Q: The target is the flagellar hook-basal body complex protein FliE from Ornatilinea apprima.

Target sequence: MSNTASAASAPKSETQPLEKTFGDILKGLTASENNANDMVQKLAMGEDVELHDVMLAVEENDVNFRVAMAIRDRLVEAYQEVMRMNI

Starting minibinder: MSDDSDDDDEAREVVRDYLKYQGARNNAKDGMKALFKDIRKLLKPKHDGDPDDVRDRIDKMQDALDDSVDEPRADYREFLRDVARLFRRRRR

Where do they meet?

A: Two binder helices lie along a helical FliE surface, where hydrophobic residues such as Phe22, Val58, Phe65 and Tyr79 mix with polar ones such as Glu33, Asn37, Asn61 and Arg72. All structures here are modelled, and every statement about binding is computed from them rather than measured.

Q: The opening round changes the binder with Leu43Ala and Asp48Gly. Leu43 touches target Glu19, while Asp48 sits in a loop with no steady partner. What happens?

A: Predicted affinity decreases sharply, and the binder cannot be placed reliably. A shorter side chain or a looser loop could be responsible. The starting design remains the current lead.

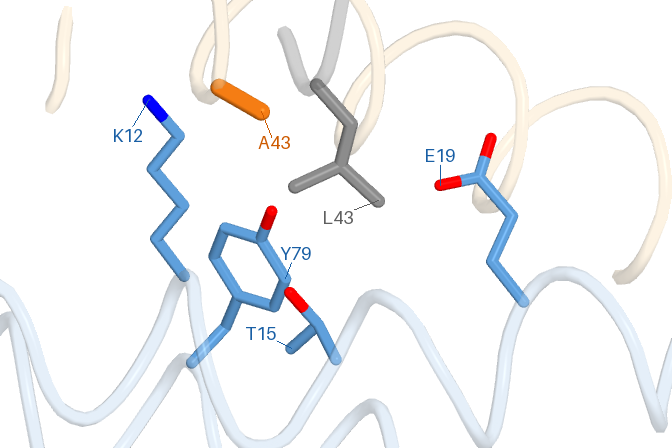
Leu43Ala near target Glu19 and Tyr79, with the old side chain gray, the new one orange and target residues blue. Here and below, any dashes link polar atoms that lie close in one sampled model; the text goes by what most predictions agree on, which may be fewer bonds.

Q: What about Val15Ala and Leu35Val, in the first helix? Val15 grazes target Ala44, and Leu35 rests against target Arg72.

A: The pair is predicted to destabilize the complex greatly. The binder shifts: Ala15 meets Ala44, but Val35 has no steady contact, and hydrogen bonds to target Asn61 and the Asn37 backbone disappear. Valine may be too short at 35, and it suits helices less well than leucine.

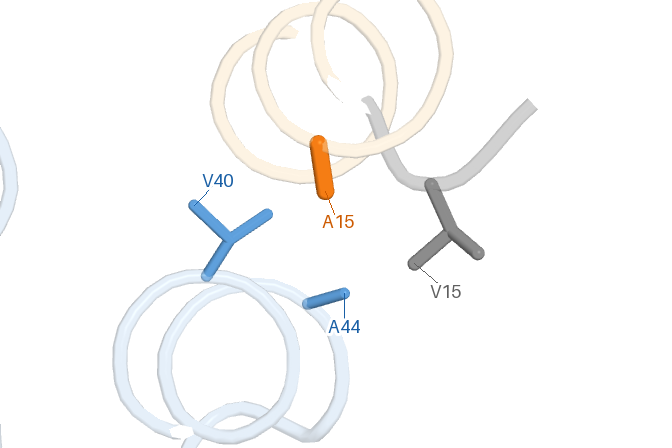
Val15Ala beside target Val40 and Ala44.

Q: In the second helix, Met61 touches target Arg72 and Leu86 touches target Leu43. How do Met61Tyr and Leu86Lys fare?

A: Predicted affinity decreases steeply, with no dependable binding arrangement. A bulky ring may crowd position 61, or lysine's charge may suit a leucine neighbor poorly.

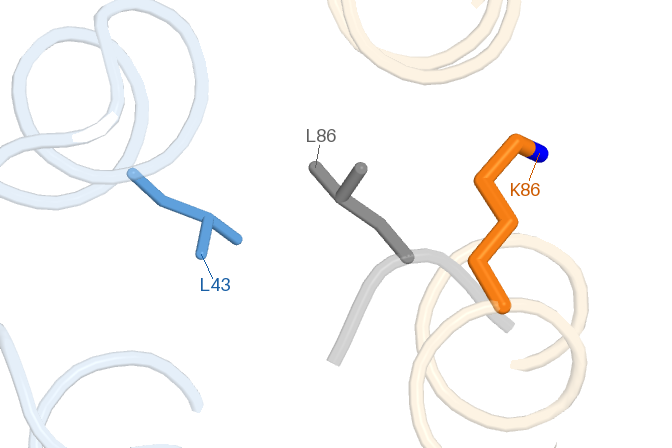
Leu86Lys, laid onto the earlier design's pose, beside target Leu43.

Q: Next come Phe36Tyr and Pro51Ala. Phe36 lies against target Glu19, Phe22, Gly23 and Leu26, and Pro51's backbone hydrogen-bonds to target Tyr79.

A: They are predicted to destabilize the complex severely. Tyr36 keeps the same neighbors, while Ala51 loses the bond and only brushes target Met83. That points tentatively to position 51, where proline may shape the start of the second helix.

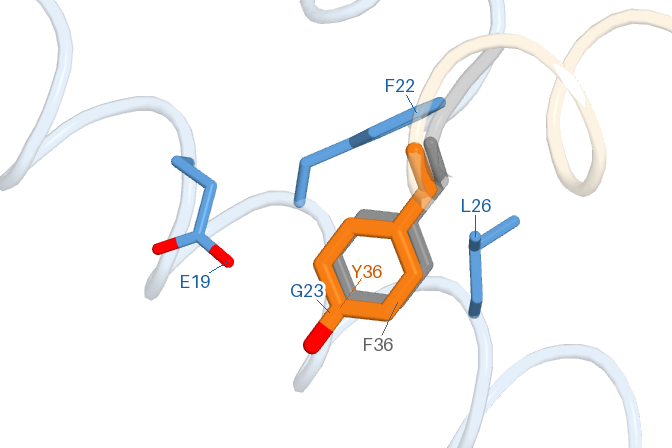
Phe36Tyr among target Glu19, Phe22, Gly23 and Leu26.

Q: And Tyr21Phe, Gln22Arg and Arg40Lys? Tyr21 hydrogen-bonds to target Asp62, Gln22 touches target Glu33 and bonds to Asn61, and Arg40 forms a salt bridge with target Glu19.

A: There is a large decrease in predicted affinity, and the model finds no convincing placement. Lysine keeps the charge at 40, so losing Tyr21's hydroxyl or Gln22's amide seems the likelier cause.

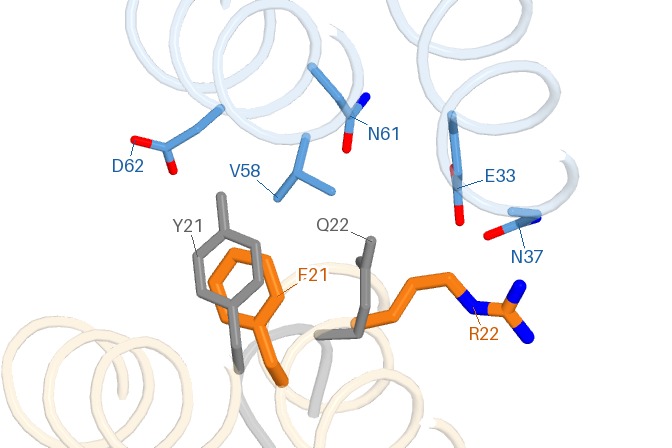
Gln22Arg and Tyr21Phe near target Glu33, Asn61 and Asp62.

Q: What of Asn26Arg, Pro72Val and Tyr76Phe? Asn26 and Pro72 have no steady partners, and Tyr76 sits against target Val58 and Asp62.

A: Predicted affinity increases, and this becomes the current lead. Arg26 forms a salt bridge with target Glu33, as binder Lys29 loses its own. Val72 reaches target Phe65, and Phe76 keeps the tyrosine's neighbors. Added hydrophobic contact and a helix freed of proline could both help, though no single change can take the credit.

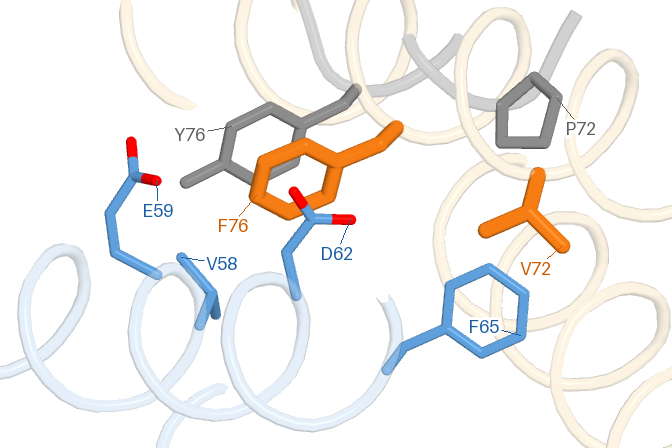
Tyr76Phe and Pro72Val near target Val58, Glu59, Asp62 and Phe65.

Q: On that lead come Arg25Gln, Asp38Val and Lys46Arg. Arg25 touches target Leu29 and Phe65, bonds to Ser32, Asn61 and the Leu29 backbone, and pairs with Glu33. The other two have no steady target contact.

A: The trio is predicted to destabilize the complex. Gln25 retains only the Asn61 bond and Phe65 contact, while Val38 and Arg46 find no partner. The thinner network may matter, but so might an indirect effect of the other changes.

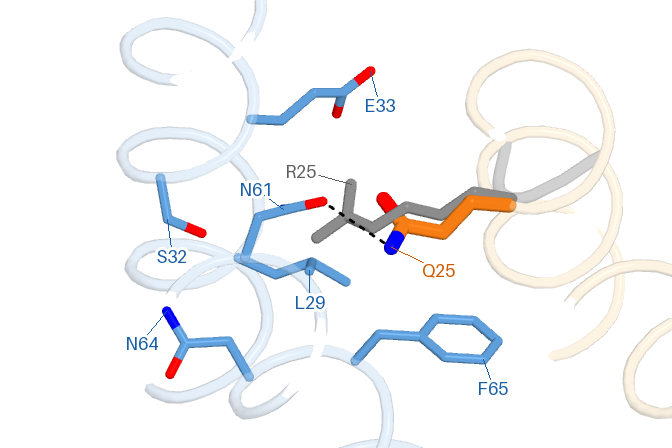
Arg25Gln near target Leu29, Ser32, Glu33, Asn61 and Phe65.

Q: How about Pro51Asn with Leu80Lys? Pro51 has no steady partner in this lead, and Leu80 touches target Met55.

A: Predicted affinity is essentially unchanged, so the lead stays. Asn51 is also unengaged, suggesting proline is dispensable in this background. Lys80 still touches Met55 and adds a salt bridge to target Glu59, perhaps gaining little because water competes for exposed charges.

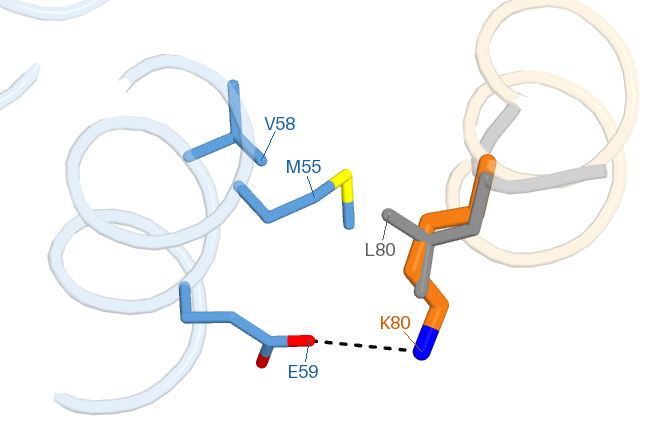
Leu80Lys beside target Met55, Val58 and Glu59.

Q: Now Tyr18Phe and Gln62Pro. Tyr18 lies against target Ala36, Asn37 and Val40, hydrogen-bonding to Asn37. Gln62 bonds to target Arg72 and Asp73 and touches Val76.

A: Predicted affinity decreases. Phe18 keeps its neighbors but has no hydroxyl for Asn37, and Pro62 merely skims target Val76 and Gln80. Both positions lose hydrogen bonds, and proline probably strains the helix too.

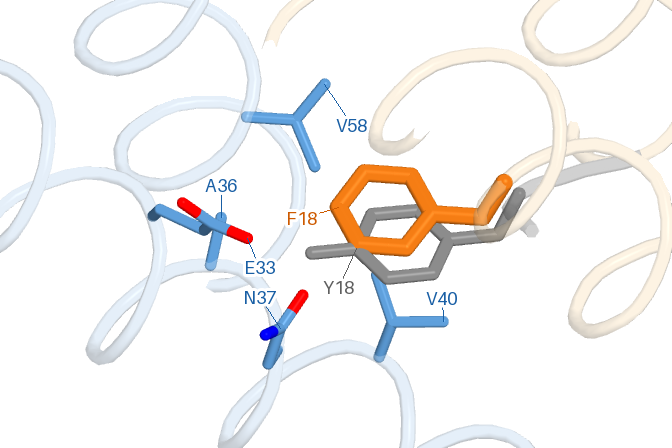
Tyr18Phe near target Ala36, Asn37 and Val40.

Q: What follows from Gln22Phe, Leu35Val and Val83Leu? Gln22 touches target Glu33 and bonds to Asn61, Leu35 meets target Arg72, and Val83 meets target Leu43.

A: These are predicted to destabilize the complex heavily, leaving its geometry uncertain. Phenylalanine cannot replace the amide's bond, Val35 again offers less reach, and Leu83 adds bulk. Any of these could contribute.

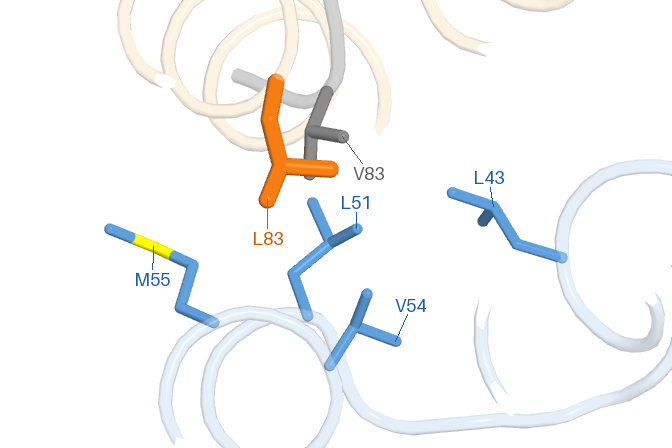
Val83Leu near target Leu43, Leu51, Val54 and Met55.

Q: And Arg25Tyr with Val83Ala? Arg25 has its network around target Leu29, Ser32, Glu33, Asn61 and Phe65, and Val83 touches target Leu43.

A: Together they are predicted to stabilize the complex, giving a new current lead. Tyr25 lies against Leu29, Glu33, Asn61 and Phe65, bonding to Asn61 and the Leu29 backbone. Ala83 meets target Met55, while binder Tyr18 and Tyr21 gain contact with target Val58. The ring may fit well, or the smaller alanine may let the helices settle closer.

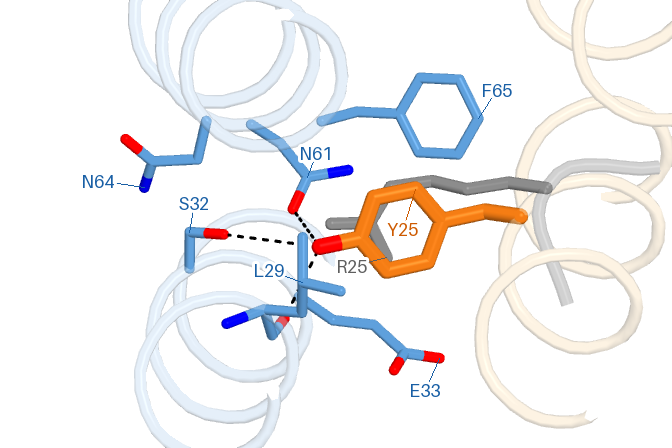
Arg25Tyr near target Leu29, Glu33, Asn61 and Phe65.

Q: From there, what do Tyr25Gln, Lys46Arg and Val54Leu do? Tyr25 has the contacts just described, and neither Lys46 nor Val54 steadily touches FliE.

A: Predicted affinity holds about level, and the lead is kept. Gln25 preserves the Asn61 bond and Phe65 contact, while Arg46 and Leu54 remain unengaged. The ring therefore looks optional, which hints that Ala83 mattered in the previous round.

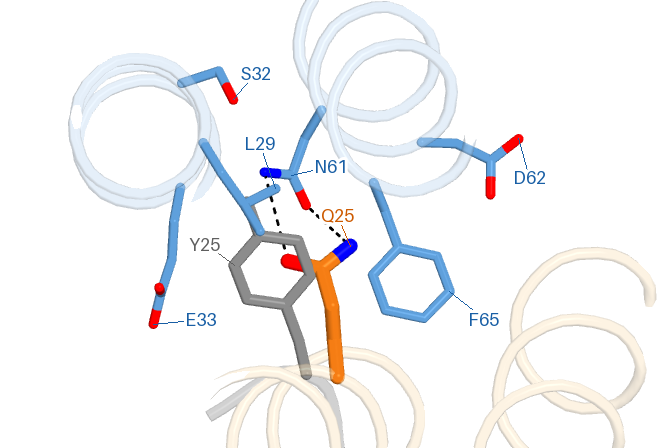
Tyr25Gln near target Leu29, Glu33, Asn61 and Phe65.

Q: Suppose Tyr25Gln comes with Met32Phe and Arg40Lys instead. Met32 touches target Ile25, Ala68 and Met69, and Arg40 pairs with target Glu19.

A: The complex is predicted to be about as stable as before, so none is carried forward. Gln25 behaves the same way, Lys40 keeps the salt bridge, and Phe32 touches target Phe22, Ala68, Met69, Arg72 and Leu75. This largely hydrophobic patch seems to accept either a flexible chain or a ring.

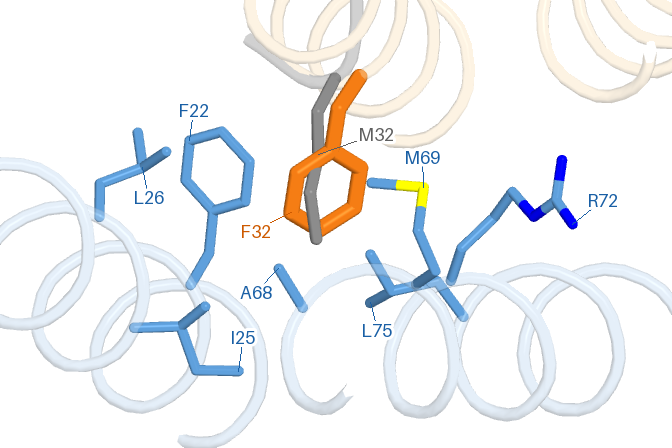
Met32Phe among target Phe22, Ala68, Met69, Arg72 and Leu75.

Q: And Tyr25Gln with Phe36Tyr? In this lead, Phe36 rests against target Phe22, Arg72 and Leu75.

A: Again predicted affinity hardly moves, and the lead stands. Gln25 holds Asn61 and Phe65, and Tyr36 touches target Glu19, Phe22 and Leu75. The hydroxyl appears tolerated, adding to the suspicion that Pro51Ala drove the earlier loss, although the background differs.

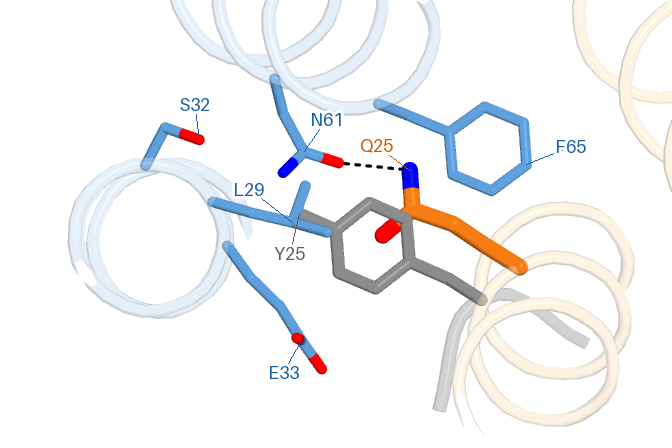
Tyr25Gln beside target Ser32, Glu33, Asn61 and Phe65.

Q: What about Val69Pro and Phe76Gly? Val69 touches target Phe65 and Met69, and Phe76 covers target Val58, Glu59 and Asp62.

A: Predicted affinity decreases drastically, and no trustworthy arrangement emerges. Proline and glycine both tend to weaken helices, and glycine also removes a whole aromatic surface, so folding and contact probably suffer together.

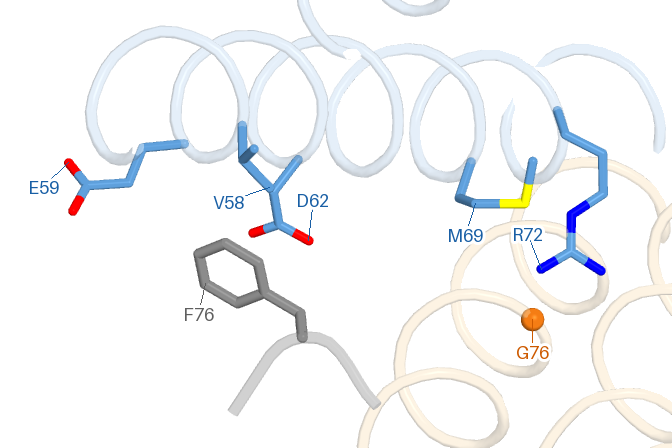
Phe76Gly, laid onto the earlier design's pose, near target Val58, Glu59 and Asp62.

Q: Then Leu35Phe, Phe79Asp and Phe87Lys? Leu35 touches target Arg72, Phe79 touches target Val58, and Phe87 touches target Leu51 and His52.

A: They are predicted to destabilize the complex greatly, and the binder sits differently. Phe35 reaches target Arg72, Leu75 and Val76, but Asp79 has no steady partner and Lys87 moves to target Leu56. Swapping aromatic rings for charges beside hydrophobic residues is the likely cost.

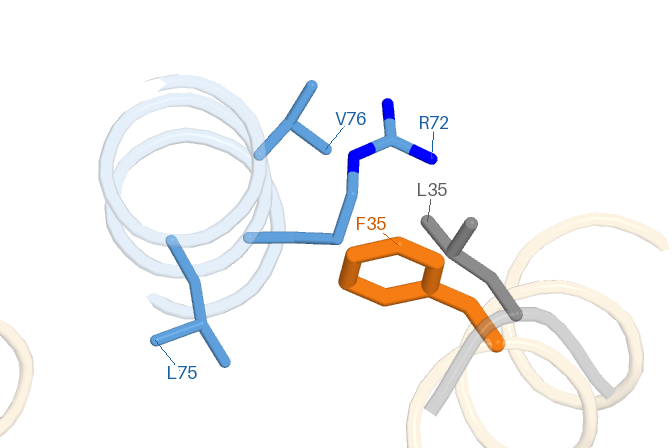
Leu35Phe beside target Arg72, Leu75 and Val76.

Q: Which design is best overall?

A: The one carrying Asn26Arg, Pro72Val and Tyr76Phe, followed by Arg25Tyr and Val83Ala. Its predicted affinity is far above the starting design's, and its interface is modelled with confidence.

Final sequence: MSDDSDDDDEAREVVRDYLKYQGAYRNAKDGMKALFKDIRKLLKPKHDGDPDDVRDRIDKMQDALDDSVDEVRADFREFLRDAARLFRRRRR

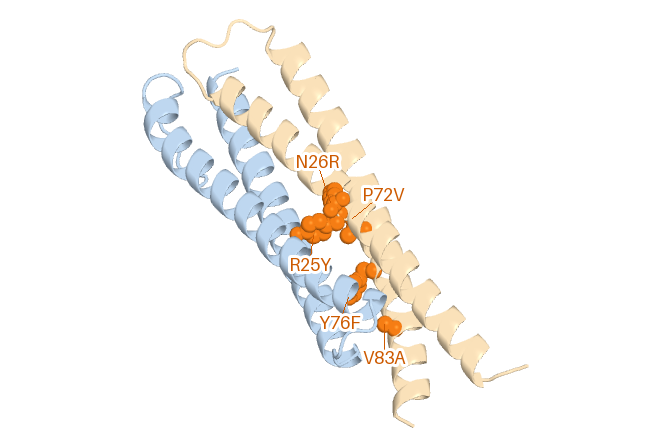
The whole final complex, with the target pale blue, the binder pale orange and side chains that differ from the start as orange spheres.

Q: So what does FliE want from a binder?

A: The predictions favor a long hydrophobic face supported by polar bonds, though changes came in groups, so individual roles are inferred. On the first helix, they favor Tyr18 and Gln22 bonding to target Asn37, Tyr21 bonding near Asn61 and Asp62, and positive charges at 26 and 40 facing Glu33 and Glu19. Position 25 takes tyrosine, or glutamine in the best design's background, to reach target Asn61 and Phe65. Methionine or phenylalanine suits 32, leucine 35, and an aromatic ring 36.

On the second helix, they favor Gln62 against target Arg72, valines at 69 and 72 against Phe65, phenylalanines at 76 and 79 over Val58, a small residue at 83 by Met55, and Leu86 and Phe87 by Leu51. They argue against proline or glycine within the helices, stripping the hydroxyls from 18 and 21, shortening 35, and putting charges at 79, 86 or 87.